Biochemist: The target is BolA-like protein 3, from Arthropoda.

Its sequence: MLTIVLKNFVLLFQLWRNSYHVFRSVSQITTKPETRISDILRREFPKATEIVVNDISGGCGAMFEIHLKAEEFNGLNTVKQHMKVNDVLKNEIKDMHGIRIYTQPVVPSK

The starting antibody Fv: VH: EVQLVESGGGLVQPGGSLRLSCAASGFTVRDDLMHWVRQAPGKGLEWVAVIYAKISVTAYADSVKGRFTISADTSKNTAYLQMNSLRAEDTAVYYCARDRLNSPIGLDYWGQGTLVTVSS VL: DIQMTQSPSSLSASVGDRVTITCRASQDIGTYLAWYQQKPGKAPKLLIYSASSLHSGVPSRFSGSGSGTDFTLTISSLQPEDFATYYCQQNRNLRVTFGQGTKVEIK

Computed backbone of the complex, before any changes:
Amino acid sequence: MLTIVLKNFVLLFQLWRNSYHVFRSVSQITTKPETRISDILRREFPKATEIVVNDISGGCGAMFEIHLKAEEFNGLNTVKQHMKVNDVLKNEIKDMHGIRIYTQPVVPSK
Amino acid sequence: EVQLVESGGGLVQPGGSLRLSCAASGFTVRDDLMHWVRQAPGKGLEWVAVIYAKISVTAYADSVKGRFTISADTSKNTAYLQMNSLRAEDTAVYYCARDRLNSPIGLDYWGQGTLVTVSS
Amino acid sequence: DIQMTQSPSSLSASVGDRVTITCRASQDIGTYLAWYQQKPGKAPKLLIYSASSLHSGVPSRFSGSGSGTDFTLTISSLQPEDFATYYCQQNRNLRVTFGQGTKVEIK
């Protein structure tokens, strides 16, 4: 499924599908929101095996989608997993219009 | 050693109010979920409310929503249940219980309970 | 809310008997289920979490099984101290709910 509605958060529209994203060769020396969020998640979830942060507002920095797979989630229900992410990103979430969170525990290879 | 001690129960008239306290030691109330669970005399367990104080998340059973308020004072390591507009069916022993955020373990520590009696 | 239904509501058994208590959820809760023991005048005590994991200090005669909607607590050889009321509880979501309880009495 492309879109999952999380109990604690409501999503996002594709009103910007017609917005032409100028092919961006500009690399900002300052930390992009996606990079800053990723750095926080990496620091606070040192056992994460997947961290993906995407701006889903067409580059406006208003809405983000986060995929986080981490051993810290093993055994926890989805609510506790999302509470941990909200806790870690408390200050960043204040500045967003929306956030889509996908969390997953690490599955043993067997 | 983890300990939870409830207090503030007593006899109250219908429509009255009480505030229950759950004093915790051996862990930090701010960092975990704290629940109130009640048990009417001779009846089963009924979940009442939960708080995660660190990010101010709360939830309530439909039977108490609008009348009860769960809160925490992290400086006192204490959770509270403010009960307003009390009714006879609110008569119960009220337990507080810890639900660790970082564990699947469930409600691993409970207090001994405090009795609330709502009677004319 | 997810409703939890226990069966039976009560049972009589002798020391040494194998006792089985079932719990059914109104919707799929995966393995997000705990079992509690409560003796008269006492707070509930956690026995089993995640459907089948024994809590620290709980005797190995207690076991849990199941996933989805159907769950079982088993006491393999009932002891005098096991006469109590047992509750299942789902914790799939923030709004946890309990079964109505199963009272285990001496025959």
């Amino acid at each position: 499924m492309l879109t999952i509605v999380l109990k604690n958060f409501v999503l996002l529209f594709q009103l910007w599908r017609n917005s032409y994203h100028v092919f961006r060769s500009v690399s900002q020396i300052t930390t992009k929101p996606e990079t800053r969020i990723s750095d926080i998640l990496r620091r606070e979830f040192p056992k994460a095996t997947e961290i993906v942060v995407n701006d889903i507002s067409g580059g406006c920095g208003a809405m983000f989608e986060i995929h986080l797979k981490a051993e810290e989630f093993n055994g926890l229900n989805t609510v506790k997993q999302h509470m941990k992410v909200n806790d870690v990103l408390k200050n960043e979430i204040k500045d967003m219009h929306g956030i889509r969170i996908y969390t997953q525990p690490v599955v043993p290879s067997k | 050693e983890v300990q939870l001690v409830e207090s503030g129960g007593g006899l109250v008239q219908p429509g009255g109010s009480l505030r229950l306290s759950c004093a915790a030691s051996g862990f930090t109330v701010r960092d975990d979920l704290m629940h109130w669970v009640r048990q009417a005399p001779g009846k089963g367990l009924e979940w009442v409310a939960v708080i995660y104080a660190k990010i101010s998340v709360t939830a309530y059973a439909d039977s108490v929503k609008g009348r009860f308020t769960i809160s925490a004072d992290t400086s006192k390591n204490t959770a509270y249940l403010q009960m307003n507009s009390l009714r006879a069916e609110d008569t119960a022993v009220y337990y507080c219980a810890r639900d660790r955020l970082n564990s699947p373990i469930g409600l691993d520590y409970w207090g001994q309970g405090t009795l609330v009696t709502v009677s004319s | 809310d997810i409703q939890m239904t226990q069966s039976p509501s009560s049972l009589s058994a002798s020391v040494g008997d194998r006792v089985t208590i079932t719990c059914r959820a109104s919707q799929d809760i995966g393995t997000y289920l705990a079992w509690y023991q409560q003796k008269p005048g006492k707070a509930p005590k956690l026995l089993i979490y995640s459907a089948s994991s024994l809590h620290s200090g709980v005797p190995s005669r207690f076991s849990g099984s199941g996933s989805g909607t159907d769950f079982t607590l088993t006491i393999s050889s009932l002891q005098p101290e096991d006469f109590a009321t047992y509750y299942c509880q789902q914790n799939r979501n923030l709004r946890v709910t309990f079964g109505q309880g199963t009272k285990v009495e001496i025959k």

Structural biologist: All the structures and binding effects here come from computation rather than measurement.

Biochemist: With each chain numbered sequentially, what do heavy D99E and R100F do?

Structural biologist: That design ranks lower than the start. Heavy Asp99 originally forms a salt bridge with target Lys80, which also hydrogen-bonds to the backbone of heavy Arg100. Glutamate keeps the charge, but its extra length may misplace it. No reliable binding pose emerges, and either mutation could be responsible.

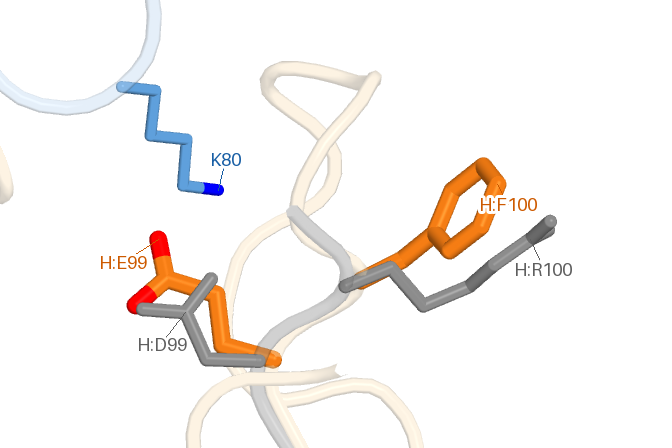
Heavy D99E and R100F overlaid on the earlier pose by target Lys80, with old side chains gray, new ones orange and target residues blue. Only one of the repeated predictions is pictured each time, with dashes for its possible hydrogen bonds; only those that persist from model to model count as bonds in the text.

Biochemist: And heavy Y52N and D99E with light R92Y?

Structural biologist: The calculation disfavors them. Heavy Tyr52 rests against target Met83, while light Arg92 only grazes target Asn77. The new contacts are uncertain, but a small, polar asparagine probably covers methionine less well than a ring does.

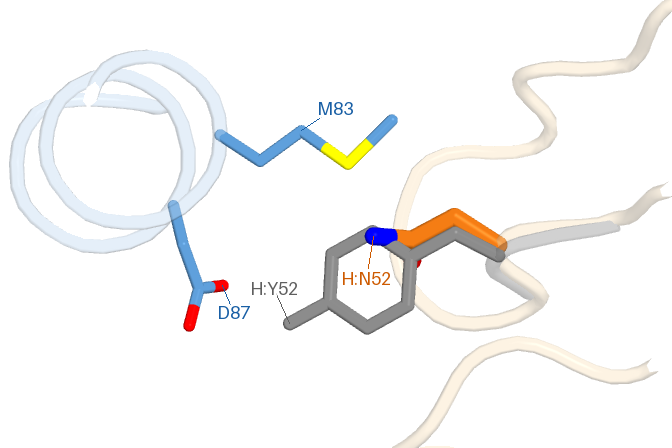
Heavy Y52N on the earlier pose, beside target Met83 and Asp87.

Biochemist: What about heavy L33Y, V57S and P104L?

Structural biologist: They rank far below the start. Heavy Leu33 and Val57 both press on target Met83, and heavy Pro104 meets target Gly75. The variant cannot be placed reliably; it may disturb the hydrophobic fit around Met83 and loosen CDR-H3.

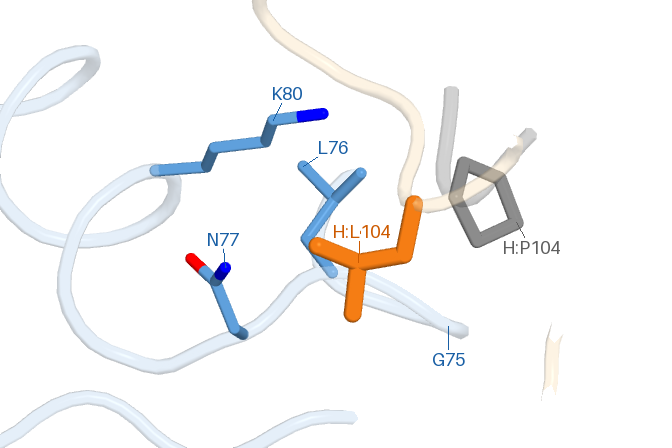
Heavy P104L on the earlier pose, near target Gly75, Leu76, Asn77 and Lys80.

Biochemist: Heavy D99S and P104S, plus light L94E?

Structural biologist: These are expected to reduce affinity greatly. Heavy Ser99 lacks the charge that pairs with target Lys80, and glutamate replaces light Leu94, which lies against target Val79 and Met83. Burying an acid there could be costly, though the pose is unresolved.

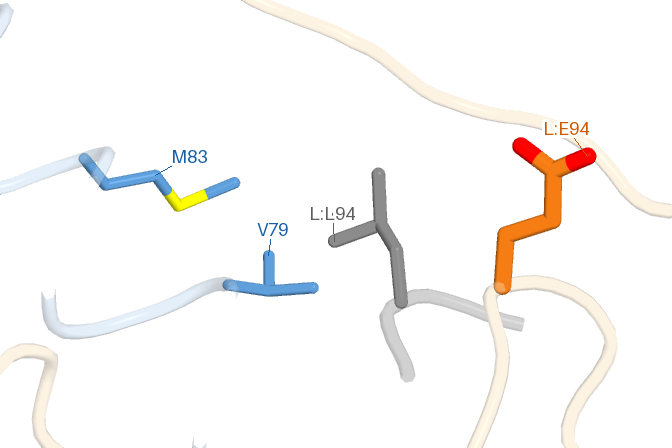
Light L94E on the earlier pose, with target Val79 and Met83.

Biochemist: How about light Y32H and R92E?

Structural biologist: This design ranks higher and becomes the current lead. Light Tyr32 contacts target Leu76 and Asn77 and hydrogen-bonds to the Leu76 backbone; histidine retains only the Asn77 packing. Light 92 skims Asn77 either way. The contacts don't explain the gain, though an acid may suit this lysine-rich site.

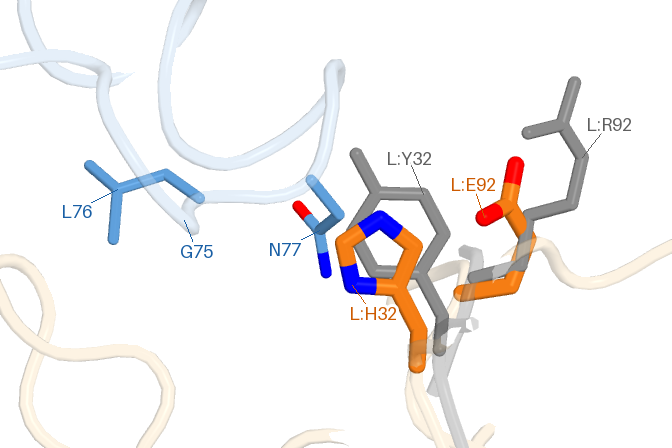
Light Y32H and R92E beside target Gly75, Leu76 and Asn77.

Biochemist: What happens with heavy Y52V, L101S and N102L?

Structural biologist: They underperform the current lead in silico. Heavy Leu101 nestles against target Lys80, Met83 and Lys84, heavy Tyr52 covers Met83, and heavy Asn102 hydrogen-bonds to Lys84. Lost packing and a lost polar group are plausible causes, but there is no dependable pose to check.

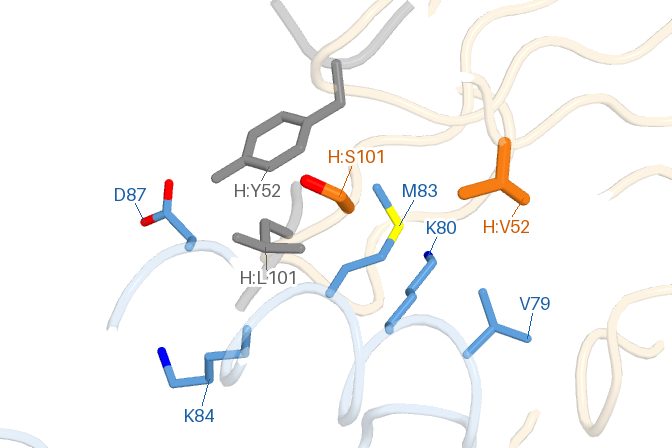
Heavy L101S and Y52V with target Val79, Lys80, Met83, Lys84 and Asp87.

Biochemist: Heavy I55F and D99F with light T31F?

Structural biologist: The calculation strongly disfavors them and leaves the pose unsettled. Heavy Ile55 and light Thr31 make only glancing contact, so losing the salt bridge from heavy Asp99 to target Lys80 is one suspect; added bulk is another.

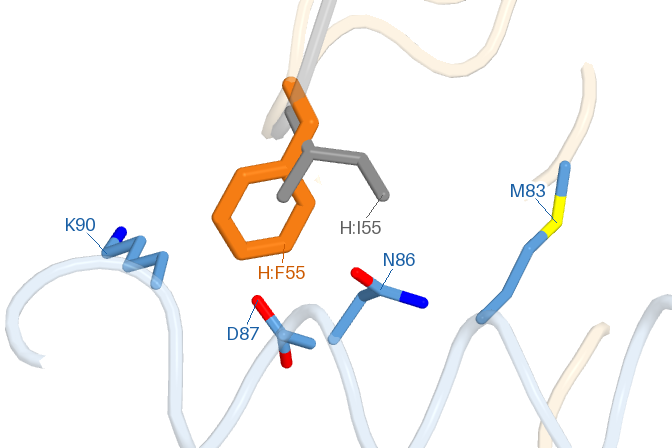
Heavy I55F on the earlier pose, near target Met83, Asn86, Asp87 and Lys90.

Biochemist: What of light T31D, E92L and L94F?

Structural biologist: That combination ranks lower. Light Thr31 and Glu92 are peripheral, whereas phenylalanine may fit target Val79 and Met83 less neatly than light Leu94. The new arrangement is uncertain.

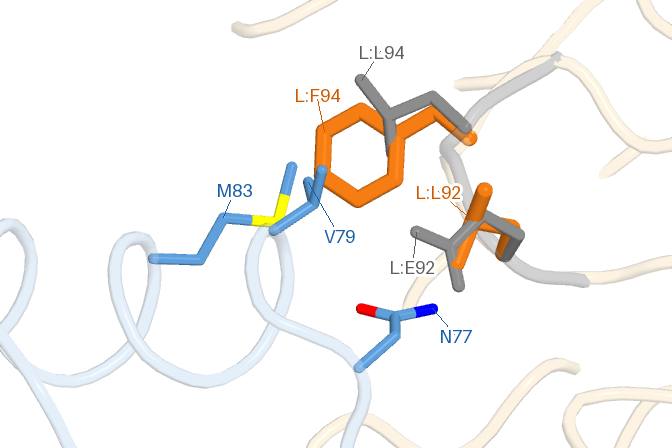
Light L94F and E92L on the earlier pose, by target Asn77, Val79 and Met83.

Biochemist: And heavy L33S and L101M with light N91K?

Structural biologist: Predicted affinity drops sharply, with no trustworthy pose. Both heavy leucines contact target Met83, and light Asn91 makes a backbone hydrogen bond to target Asn77. The mutations may loosen the packing while adding unwelcome positive charge.

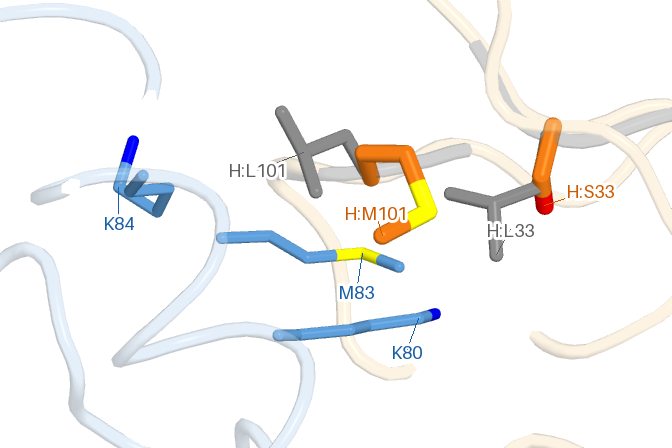
Heavy L101M and L33S on the earlier pose, with target Lys80, Met83 and Lys84.

Biochemist: Heavy L33P and S103D, plus light L94M?

Structural biologist: They rank much lower. Both replaced leucines touch target Met83, and the backbone of heavy Ser103 bonds to target Lys80. Proline might distort CDR-H1, but the new contacts cannot be assigned.

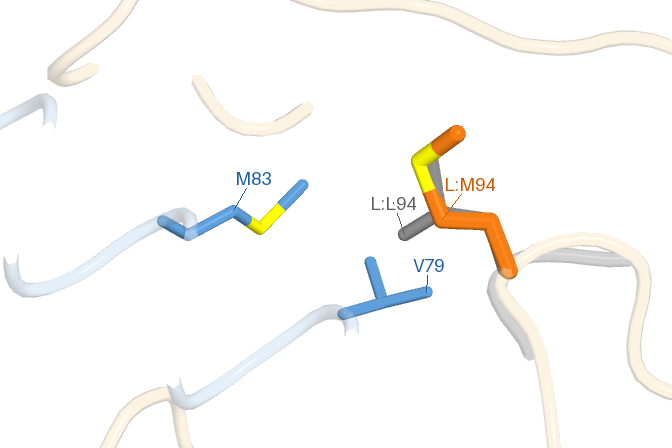
Light L94M on the earlier pose, beside target Val79 and Met83.

Biochemist: How do heavy R100K and L101Y fare?

Structural biologist: The pair is disfavored, and its placement is unclear. Heavy Arg100 reaches target Lys80 through its backbone, as lysine could too. Tyrosine may be too bulky for heavy Leu101's place on the target helix.

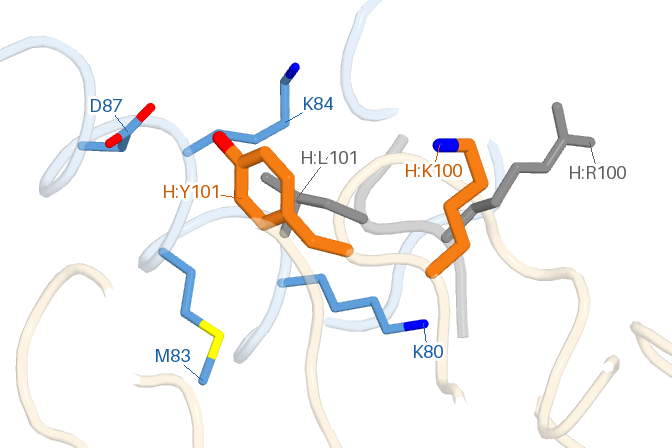
Heavy L101Y and R100K near target Lys80, Met83, Lys84 and Asp87.

Biochemist: What about heavy I55L, R100E and L101F?

Structural biologist: This design underperforms in silico. Heavy Leu55 packs against target Met83 and Asn86, which isoleucine only brushes, and heavy Glu100 keeps the backbone bond to target Lys80. However, heavy Phe101 loses leucine's Lys80 packing, and heavy Leu33 leaves Met83. The ring may be upsetting the surrounding fit.

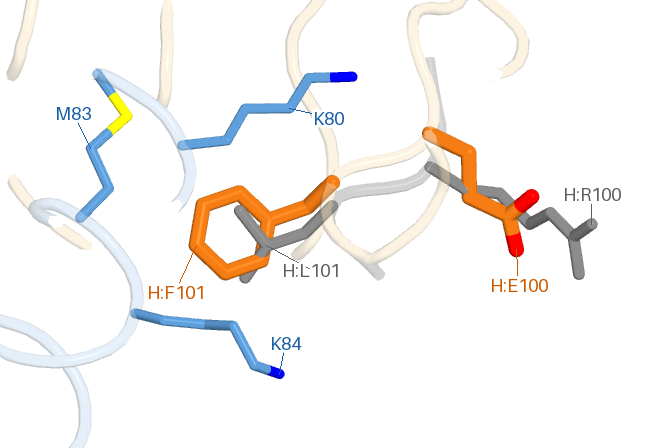
Heavy L101F and R100E beside target Lys80, Met83 and Lys84.

Biochemist: Heavy L101W with light H32S and E92Y?

Structural biologist: A large loss of affinity is expected. Tryptophan may crowd the target helix where heavy Leu101 fits, and serine may forfeit light His32's contact with target Asn77. Without a credible pose, both remain guesses.

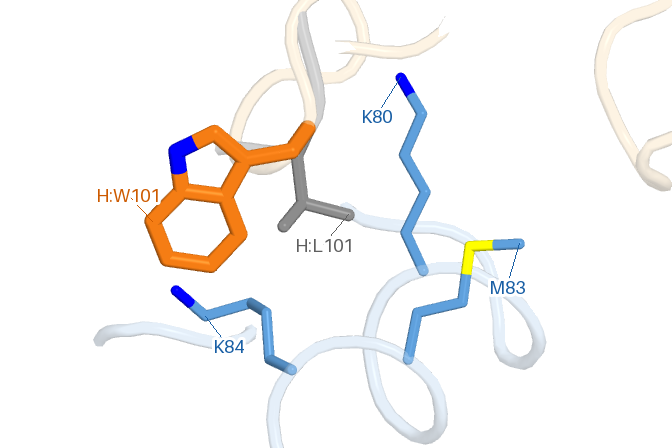
Heavy L101W on the earlier pose, with target Lys80, Met83 and Lys84.

Biochemist: And heavy R30K and I55L with light E92K?

Structural biologist: These rank far higher, and all three join the current lead. Heavy Arg30 sits near the like-charged target Lys90, whereas heavy Lys30 makes no stable contact. Heavy Leu55 turns glancing contact into packing against target Met83, Asn86 and Asp87. Light 92 still just grazes target Asn77. Less repulsion and closer packing may both contribute.

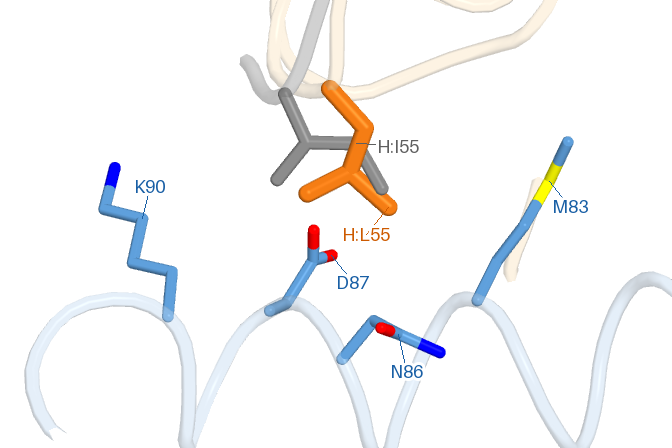
Heavy I55L with target Met83, Asn86, Asp87 and Lys90.

Biochemist: What do heavy L55I and light K92Y do?

Structural biologist: They rank below the current lead. Heavy Ile55 packs only against target Met83, and light 92 stays marginal. Heavy Lys54 gains a salt bridge to target Asp87, but heavy Tyr52 loses its packing there. Isoleucine branches nearer the backbone and may cover the helix less well.

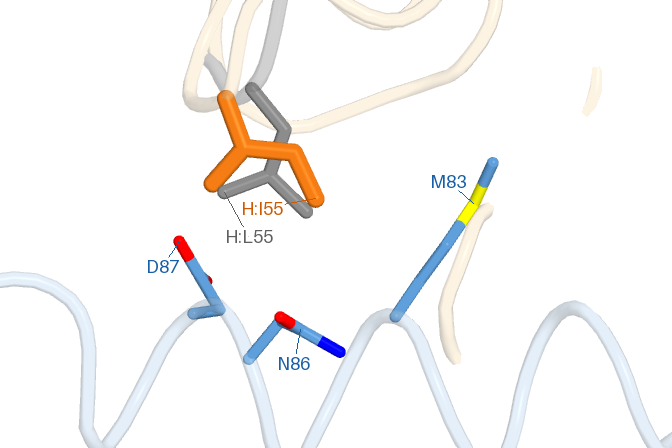
Heavy L55I beside target Met83, Asn86 and Asp87.

Biochemist: Heavy L55I and N102D with light K92E?

Structural biologist: The calculation disfavors this design. Heavy Ile55 keeps packing only with target Asn86, heavy Asp102 loses asparagine's hydrogen bond to target Lys84, and light 92 still hardly reaches target Asn77. Either loss could matter.

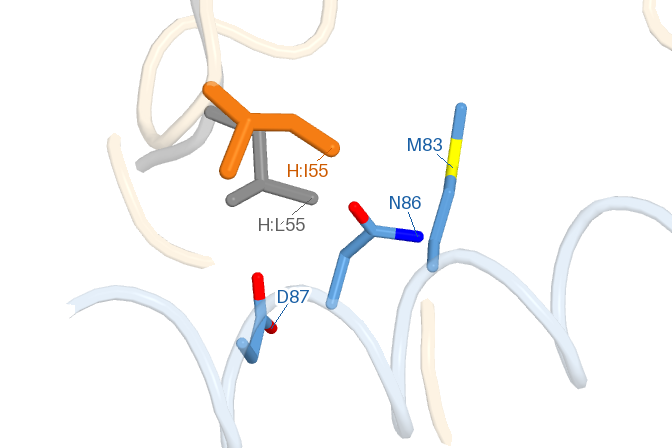
Heavy L55I near target Met83, Asn86 and Asp87.

Biochemist: Heavy N102D with light N91L and K92E?

Structural biologist: This one outperforms the current lead in silico and replaces it. Heavy Asp102 again gives up the bond to target Lys84, while light Leu91 preserves the backbone bond to target Asn77. Light Glu92 now forms a salt bridge with target Lys110, and light Thr31 and His32 gain hydrogen bonds to target Ser109. This grip on the target's C-terminus may explain the gain, though no single mutation is isolated.

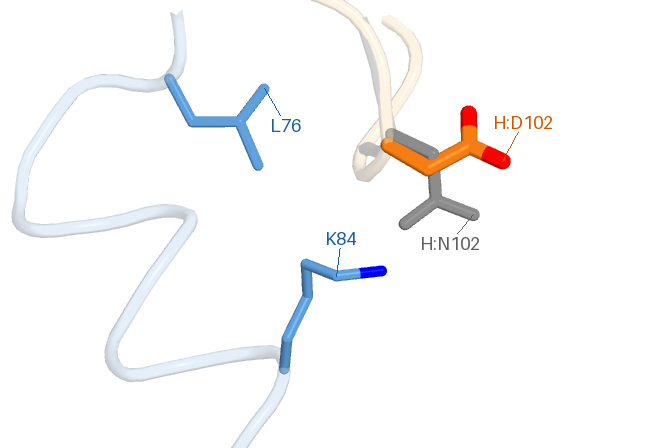
Heavy N102D beside target Leu76 and Lys84.

Biochemist: Which design comes out best overall?

Structural biologist: That last one, which ranks far above the start. It carries heavy R30K, I55L and N102D with light Y32H, N91L and R92E.

Its sequence: VH: EVQLVESGGGLVQPGGSLRLSCAASGFTVKDDLMHWVRQAPGKGLEWVAVIYAKLSVTAYADSVKGRFTISADTSKNTAYLQMNSLRAEDTAVYYCARDRLDSPIGLDYWGQGTLVTVSS VL: DIQMTQSPSSLSASVGDRVTITCRASQDIGTHLAWYQQKPGKAPKLLIYSASSLHSGVPSRFSGSGSGTDFTLTISSLQPEDFATYYCQQLENLRVTFGQGTKVEIK

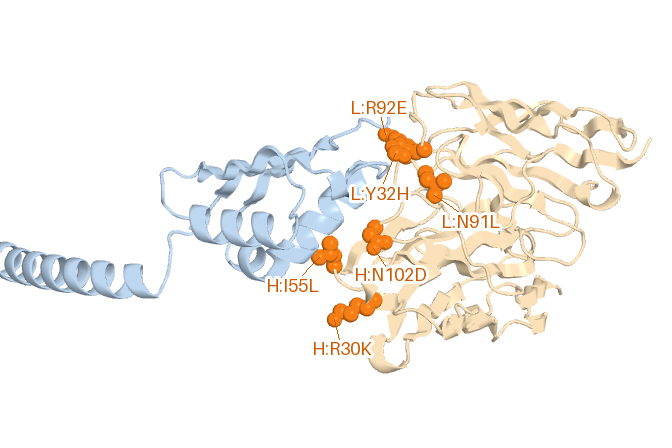
The whole final complex, target pale blue and binder pale orange, with side chains that differ from the start as orange spheres.

Biochemist: So what does this target want from a binder?

Structural biologist: The predictions favor hydrophobic cover for target Met83 from heavy Leu33, Tyr52, Leu55, Val57 and Leu101 and light Leu94. They also favor holding target Lys80 with heavy Asp99 and the backbones of heavy 100 and 103. At the rim, the best design offers light Thr31 and His32 as hydrogen-bond partners for target Ser109, and acidic light Glu92 for target Lys110, although that salt bridge depends on context.

They lean against replacing heavy Asp99, putting aromatics at heavy 101, bringing small polar or charged residues around target Met83, and leaving a positive charge close to target Lys90. Because the mutations always come in groups, each of these preferences is an inference.